# A nanobody against a Tox-REase-7 domain

A tyrosine stands at the end of a helix, just ahead of a pair of glycines, on the Tox-REase-7 domain-containing protein from Actinomycetes. Together with a second helix and the adjoining loops, it forms the site addressed by this nanobody.

Target: MAGVRAAGTTGESLAGIVKNTTRIPSASGKAAYRIPDELNSSVLGEVKNVGSLGYSSQIRDFHTYAVTNDLEFVLYVRPSTVFRGQLAQLEKYGGVTRVDVPGL

Starting nanobody: QVQLVESGGGLVQAGGSLRLSCAASRSISRGLIVGWYRQAPGKQRELVADISSKGSTNYADSVKGRFTIARDNAKNTAYLQMNSLKPEDTAVYYCNAHAYLLPLGDLWGQGTQVTVSS

The predicted pose of the binder on its target:
């Protein structure tokens, strides 16, 4: 299905995760709730199919929930994605785990 | 809820060594930074060293090359090995655990006294 990637292949399937539909609180208050792409007993994960990524209110809300619930905070990104600013520092400190997903 | 208990402080001669331990009562959560701070009388509390969940370390300039921080995940414990101690290292040493960038989980131990005699 490589030829239907943009329309038929989701980032979740490329990342090998089971899509989550459970809502979590937005601790920042910038949204009514958040829906991380992956949420299980050990991981909060989110697919970010972008060229660069910063520490947005969405990312902060996911990070907050992961810490509060003793979950690994994972971002599935392009091999080429550049983490900017505070998100780059968070990764260096181990507060978020970067997973490169070829084909995003 | 995480509780932190420091141990290993005491009186030591200059040039000597001490090993501080910080035991957490529960799993140190993923993404927490565990660190050691110190406060001497009349001074502000200052970072000595910290260690991320990935093992990445950061040291104050005044202790680089003399102090080593480590983490034992099986025991939920962080250690500060202090070598070549100087009288200037005399302080109460506090263990801390926190999440970088978040106002959450700023957890402090009760402190352990380190006194370095000349």
């Amino acid at each position: 299905m490589a030829g239907v990637r943009a329309a038929g292949t989701t980032g979740e399937s490329l990342a090998g995760i089971v899509k989550n539909t459970t809502r979590i609180p937005s601790a920042s208050g910038k949204a009514a709730y958040r829906i991380p792409d992956e949420l299980n007993s050990s991981v909060l994960g989110e697919v970010k199919n972008v060229g660069s990524l910063g520490y947005s209110s969405q990312i902060r809300d996911f990070h907050t929930y992961a810490v509060t619930n003793d979950l690994e905070f994972v971002l599935y990104v392009r091999p080429s994605t550049v983490f900017r600013g505070q998100l780059a520092q968070l990764e260096k400190y181990g507060g978020v785990t970067r997973v490169d997903v070829p084909g995003l | 809820q995480v509780q932190l208990v420091e141990s290993g402080g005491g009186l030591v001669q200059a040039g000597g060594s001490l090993r501080l331990s910080c035991a957490a009562s529960r799993s140190i959560s993923r993404g927490l930074i565990v660190g050691w701070y110190r406060q001497a009388p009349g001074k502000q509390r200052e970072l000595v060293a910290d260690i991320s969940s990935k093992g990445s370390t950061n040291y104050a300039d005044s202790v680089k090359g003399r102090f080593t921080i480590a983490r034992d995940n099986a025991k939920n414990t962080a250690y500060l090995q202090m070598n070549s101690l100087k009288p200037e290292d005399t302080a109460v040493y506090y263990c801390n655990a926190h999440a970088y960038l978040l106002p959450l989980g700023d957890l402090w131990g009760q402190g352990t006294q380190v006194t370095v005699s000349s």

All structures and binding outcomes here are computational predictions, and none has been measured. Residues are numbered sequentially along each chain, not by an antibody scheme.

In the starting model, the binder's I33, S52 and Y100 meet that tyrosine, target Y93. CDR3 leucines lie against the helix running from target R60 to T68, and CDR1 reaches toward target D70. Each round makes replacements in the best binder so far, called the reference.

## 1. R30S+L102K

R30S+L102K underperforms the reference in silico. In CDR1, R30 hydrogen-bonds to target D70 and rests against L71 and E72, whereas serine only grazes the area. In CDR3, L102 covers target R60, H63, T64 and V67, but lysine finds no stable partner. Either loss could be responsible.

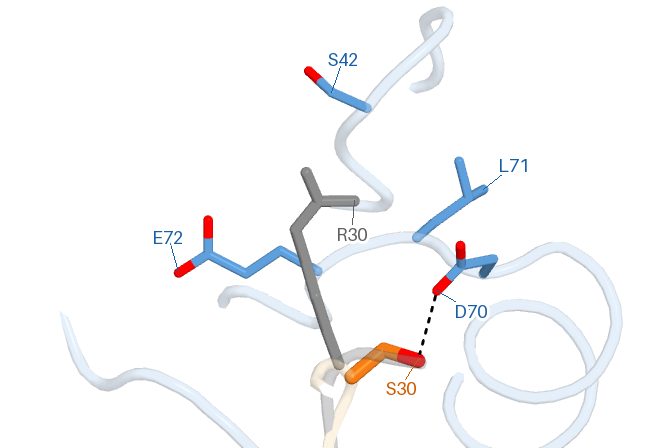
R30S near target D70, L71 and E72, with the old side chain gray, the new one orange and target residues blue. Each close-up shows one of several predicted models, with close polar atoms joined by dashes; the description keeps to bonds found in a majority of the models.

## 2. L101R

L101R also underperforms in silico. The CDR3 leucine nestles against target Y55 and Q86; arginine exchanges that fit for a hydrogen bond to Q86. The binder gains polar contacts elsewhere, including a salt bridge from its R26 to target D70, but these apparently do not make up for the lost nonpolar packing.

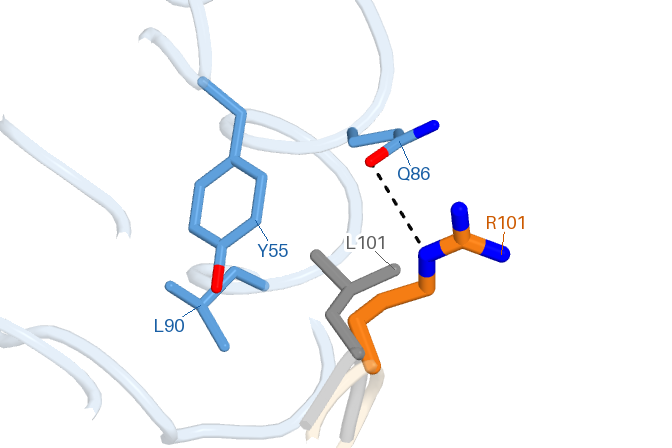
L101R beside target Y55, Q86 and L90.

## 3. R30V+S53Y+K54N

With R30V+S53Y+K54N, the design roughly matches the reference in silico and is not kept. Valine preserves the backbone hydrogen bond to target D70. In CDR2, the bonds from S53 and K54 to the backbone of target G94 and E91 disappear, and I33 and S52 lose their packing against target Y93. The contacts do not explain why this costs so little.

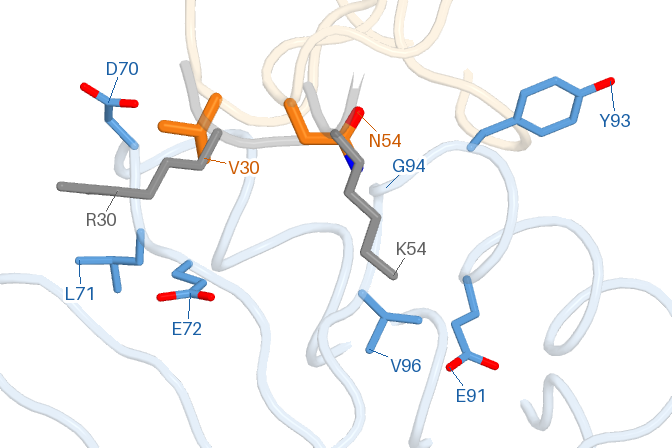
R30V and K54N with target D70, L71, E72, E91, Y93 and G94.

## 4. R30L+G31D+Y100F

R30L+G31D+Y100F underperforms in silico. Phenylalanine retains the tyrosine's contacts with target Q89, L90 and Y93, and D31 reaches target V67. Leucine, however, keeps none of R30's contacts, and S53 loses its hydrogen bond. Placing a carboxylate against a nonpolar valine may also be costly, though no replacement can be singled out.

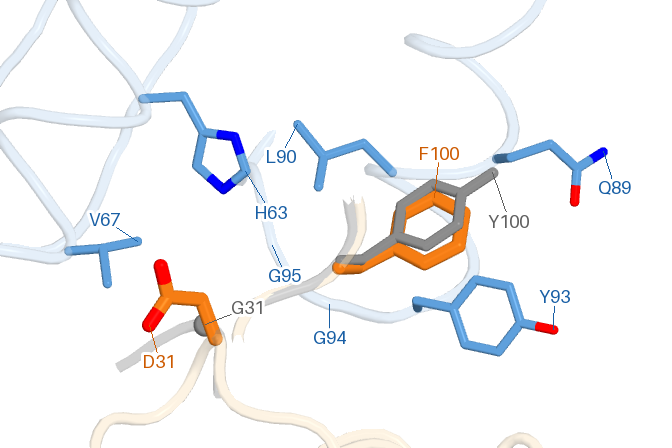
Y100F and G31D with target V67, Q89, L90, Y93, G94 and G95.

## 5. Y100G

Y100G underperforms by a wide margin in silico. The CDR3 ring that lay across target Q89, L90 and Y93 is gone, and the binder can no longer be placed reliably. This single change suggests that the ring is an anchor, although glycine may also loosen the loop.

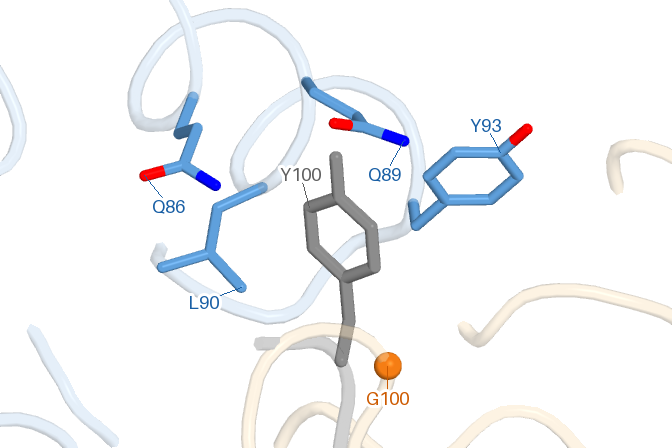
Y100G opposite target Q86, Q89, L90 and Y93.

## 6. S52M

S52M performs on a par with the reference in silico, so serine stays. Methionine still touches target Y93 but gives up the hydrogen bond to its backbone. That bond seems dispensable, or else is offset by the larger side chain.

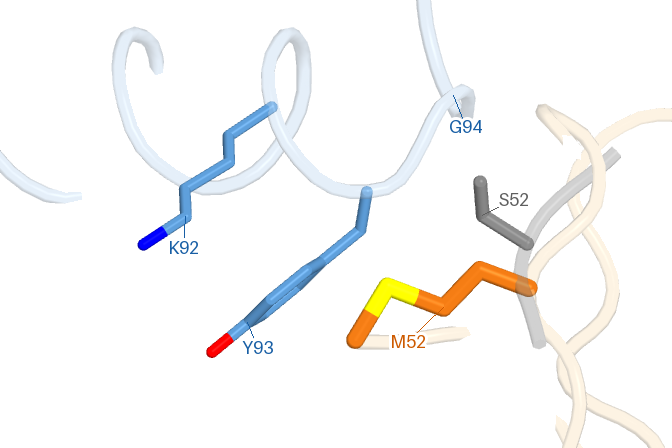
S52M next to target K92, Y93 and G94.

## 7. A99E+L102F

A99E+L102F severely underperforms in silico. Both original CDR3 residues touch target V67, and after the change no dependable binding arrangement emerges. Glutamate may bury a charge, or the rigid phenyl ring may crowd the helix; this round cannot separate the two.

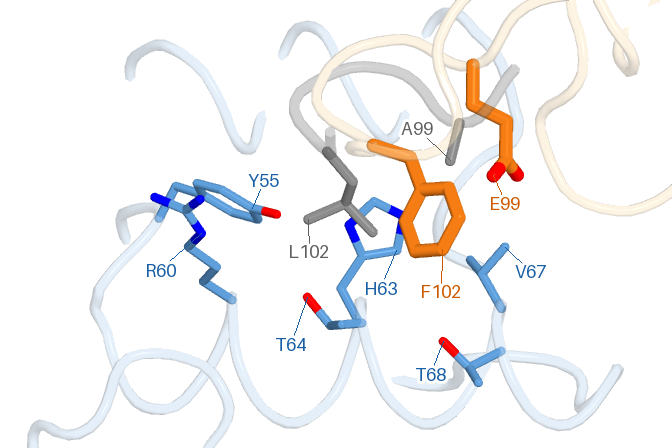
L102F and A99E facing target R60, H63, T64 and V67.

## 8. I28L+S52A+L104E

For I28L+S52A+L104E, the result in silico is about level, and the reference stands. Position 28 makes no lasting contact either way, and A52 remains against target Y93 without the hydrogen bond. Glutamate abandons L104's contacts with target T64 and V67, while binder R26 and R30 gain salt bridges to target D70. Gains and losses may cancel.

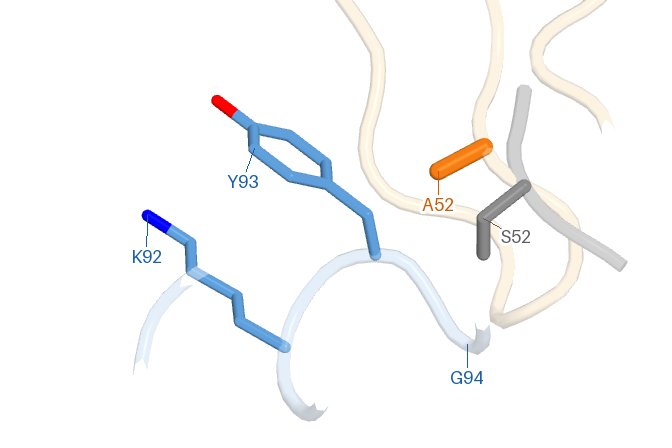
S52A alongside target K92, Y93 and G94.

## 9. L101Q

L101Q underperforms in silico. Glutamine keeps the contacts with target Y55 and Q86 and even adds a backbone hydrogen bond to R60, so the contacts alone do not account for the decline. Taken with L101R, it suggests that this spot prefers a nonpolar side chain, perhaps because a polar one must shed water to enter.

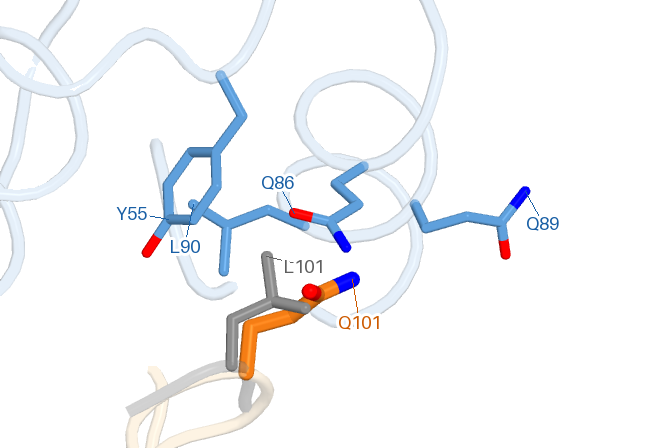
L101Q among target Y55, Q86, Q89 and L90.

## 10. G31H

G31H outperforms the reference in silico and takes its place. Glycine only skims target G94 and G95, whereas histidine reaches A66 and V67 and hydrogen-bonds to the backbone of L71. Binder S29 gains a bond to target D70, while R30 and S53 give up some contacts. The imidazole probably fills unused space, offering both a flat face and a polar edge.

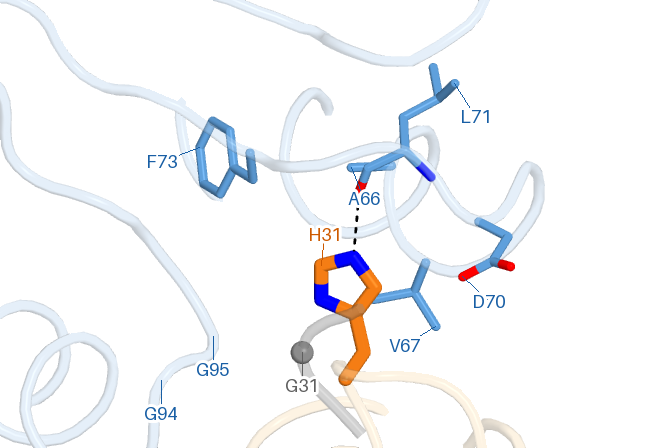
G31H with target A66, V67, L71, G94 and G95.

## 11. I33K+S56A

I33K+S56A underperforms the new reference sharply in silico. In CDR1, lysine loses isoleucine's contact with target Y93, although A56 in CDR2 now meets that residue. Losing nonpolar cover for the ring is a plausible cause, but neither replacement is tested alone.

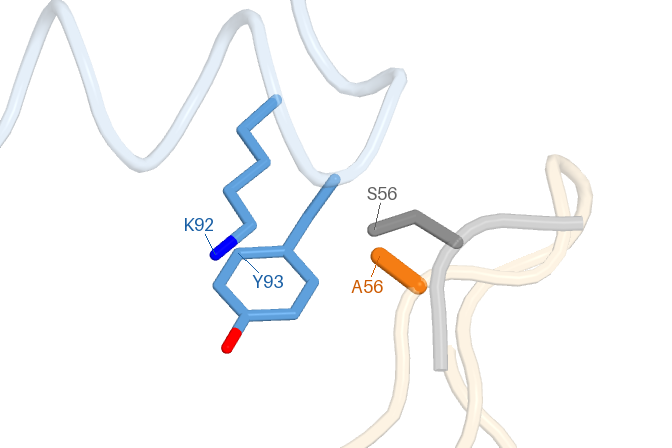
S56A near target K92 and Y93.

## 12. R30I+S56V+G105F

R30I+S56V+G105F outperforms in silico, and all three replacements are carried forward. I30 touches target E72, as arginine did. V56 settles against target K92 and Y93, which serine only brushed. In CDR3, F105 spreads over target T64, V67 and T68, partly taking over from L102 and L104, while H31 gains a hydrogen bond to the backbone of target G95. Added nonpolar coverage is a likely explanation, with the credit shared.

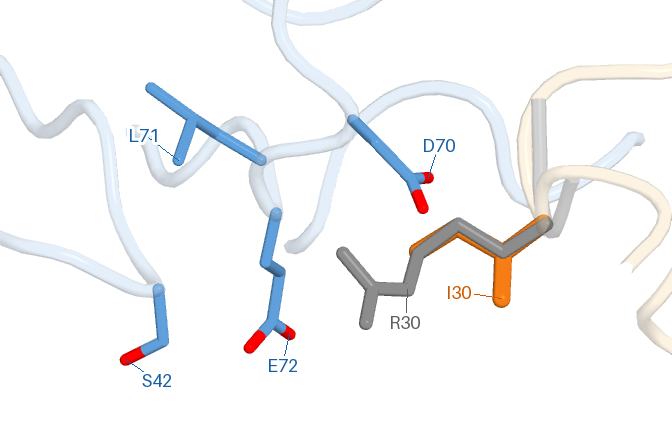
R30I beside target D70, L71 and E72.

## 13. S29T+V56N+L101D

In silico, S29T+V56N+L101D underperforms heavily. T29 moves into contact with target D70. N56 trades valine's packing for a hydrogen bond to the backbone of target K92. D101 forms a salt bridge with target R60 and a bond to Q86 but leaves Y55, and S52 loses its bond to target Y93. Attractive as the new polar contacts look, they seem poor substitutes for nonpolar ones.

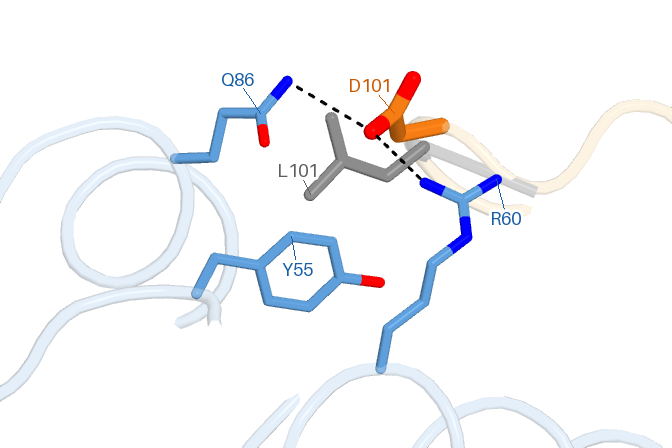
L101D with target Y55, R60 and Q86.

## 14. L101N+L102M+F105P

L101N+L102M+F105P likewise underperforms by a large margin in silico. N101 hydrogen-bonds to target Q86 but loses Y55, M102 shifts from target R60 toward T64, and P105 offers none of phenylalanine's coverage of the helix. Proline may also distort CDR3. With so much changed in one loop, the cause cannot be narrowed further.

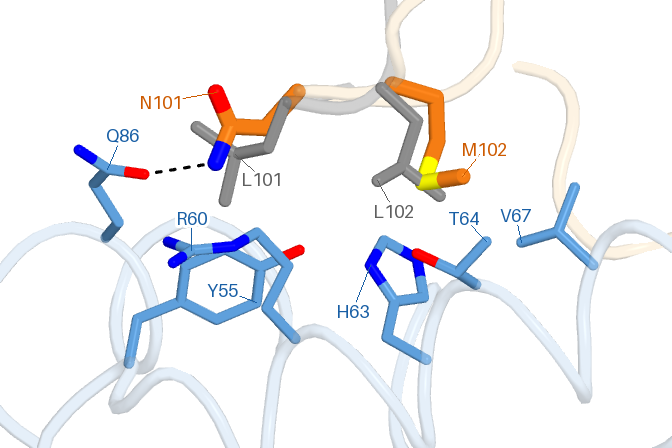
L102M and L101N against target Y55, R60, H63, T64, V67 and Q86.

## 15. N58D+A99V

N58D+A99V outperforms the reference in silico, and both replacements are kept. A99 has only a glancing contact with target V67 in the reference, and valine closes the gap. D58 in CDR2 has no steady partner. Elsewhere, S53 gains a bond to the backbone of target Y93 and H31 leaves target A66. The snugger fit at 99 is the more visible explanation, though an effect of D58 cannot be excluded.

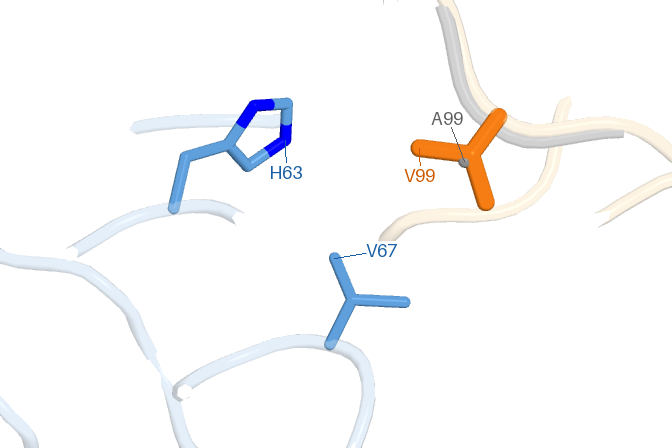
A99V next to target H63 and V67.

## 16. L102M+P103H

L102M+P103H greatly underperforms in silico. Methionine again touches target T64 in place of R60, and H103 lacks even proline's light contact with R60. Hydrogen bonds from binder H31, S53 and L101 vanish too. Proline may help shape CDR3, or leucine may simply fit better.

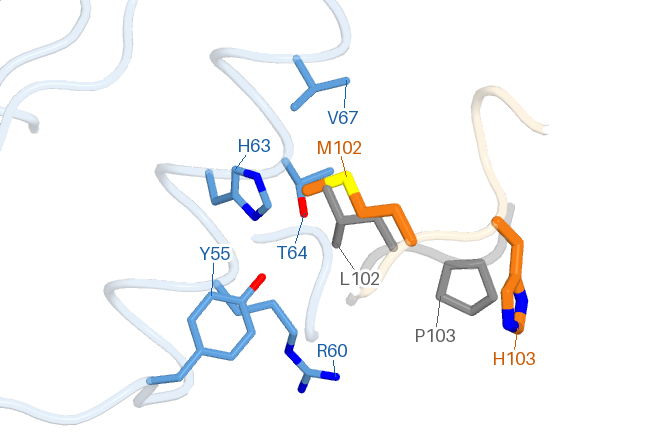
L102M and P103H near target R60, H63, T64 and V67.

## 17. Y100W+F105L

Y100W+F105L underperforms in silico. Tryptophan keeps the tyrosine's partners and adds target Q86, while L105 scarcely reaches target V67, which L104 now contacts. H31 and S53 lose their bonds to the backbone of target G95 and Y93. The larger ring may displace the binder, or leucine may cover the helix too thinly.

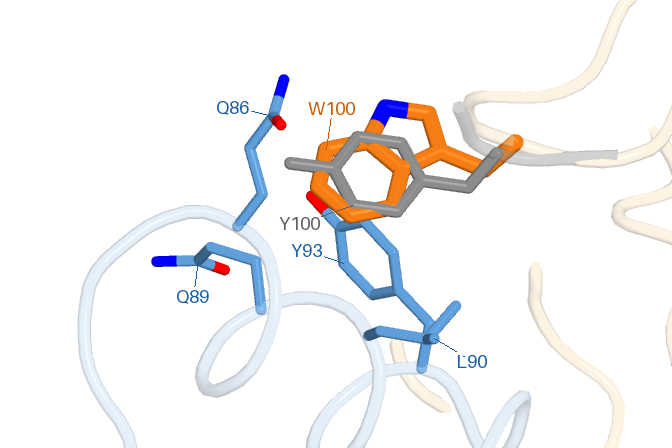
Y100W across target Q86, Q89, L90 and Y93.

## 18. V99I+L102I+F105Y

Although conservative, V99I+L102I+F105Y underperforms in silico. I99 and Y105 still meet target V67, but I102 exchanges target R60 for T64, and the same hydrogen bonds are lost as in round 16. Small differences in shape here may shift the whole binder.

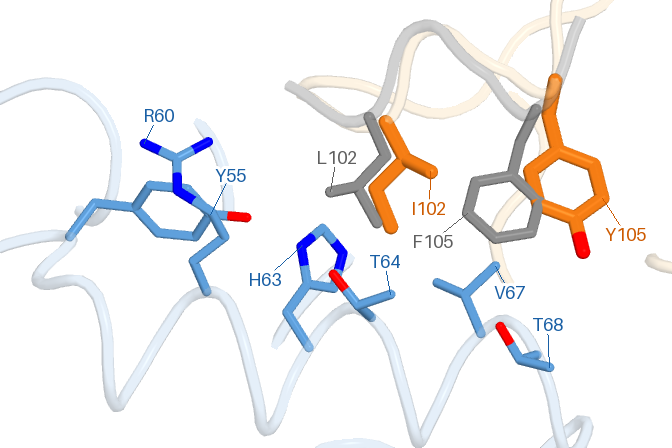
L102I and F105Y along target R60, H63, T64, V67 and T68.

## The resulting design

The best design is the reference from round 15, carrying R30I+G31H+S56V+N58D+A99V+G105F. It far outperforms the starting nanobody in silico, and its interface is predicted with confidence.

Final nanobody: QVQLVESGGGLVQAGGSLRLSCAASRSISIHLIVGWYRQAPGKQRELVADISSKGVTDYADSVKGRFTIARDNAKNTAYLQMNSLKPEDTAVYYCNAHVYLLPLFDLWGQGTQVTVSS

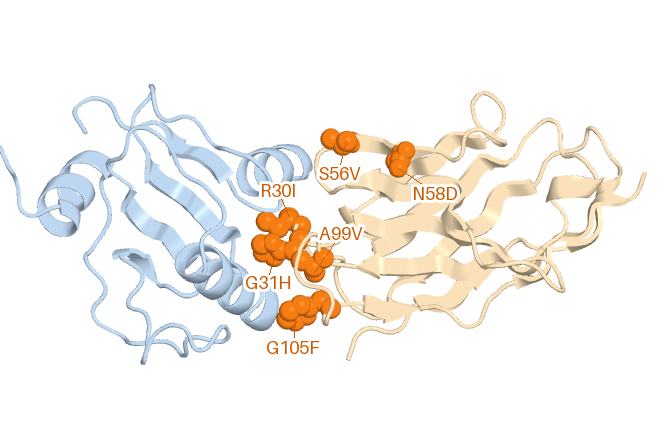
The final complex, with the target pale blue, the binder pale orange and side chains that differ from the start as orange spheres.

## What this target wants

The predictions favor close, largely nonpolar coverage of two patches. Around target Y93, they favor an aromatic ring at binder position 100, supported by the aliphatic I33 and V56. Tyrosine is the best-supported ring, since phenylalanine and tryptophan appear only in combinations that underperform.

Around target V67, they favor V99, L102 and F105, with histidine at 31 adding hydrogen bonds to the target backbone. G31H is the only gain traced to a single replacement. Between the patches, leucine at 101, against target Y55 and Q86, is preferred to every polar substitute tried.

CDR2's hydrogen bonds seem more negotiable, and position 52 tolerates methionine and, in combination, alanine. Position 30 does not appear to need its arginine.

The predictions argue against removing the ring at 100 or putting a polar side chain at 101, even one that makes a new hydrogen bond. On less direct evidence, they also discourage charges at 33, 99 and 102, and reshaping the L102–P103 segment.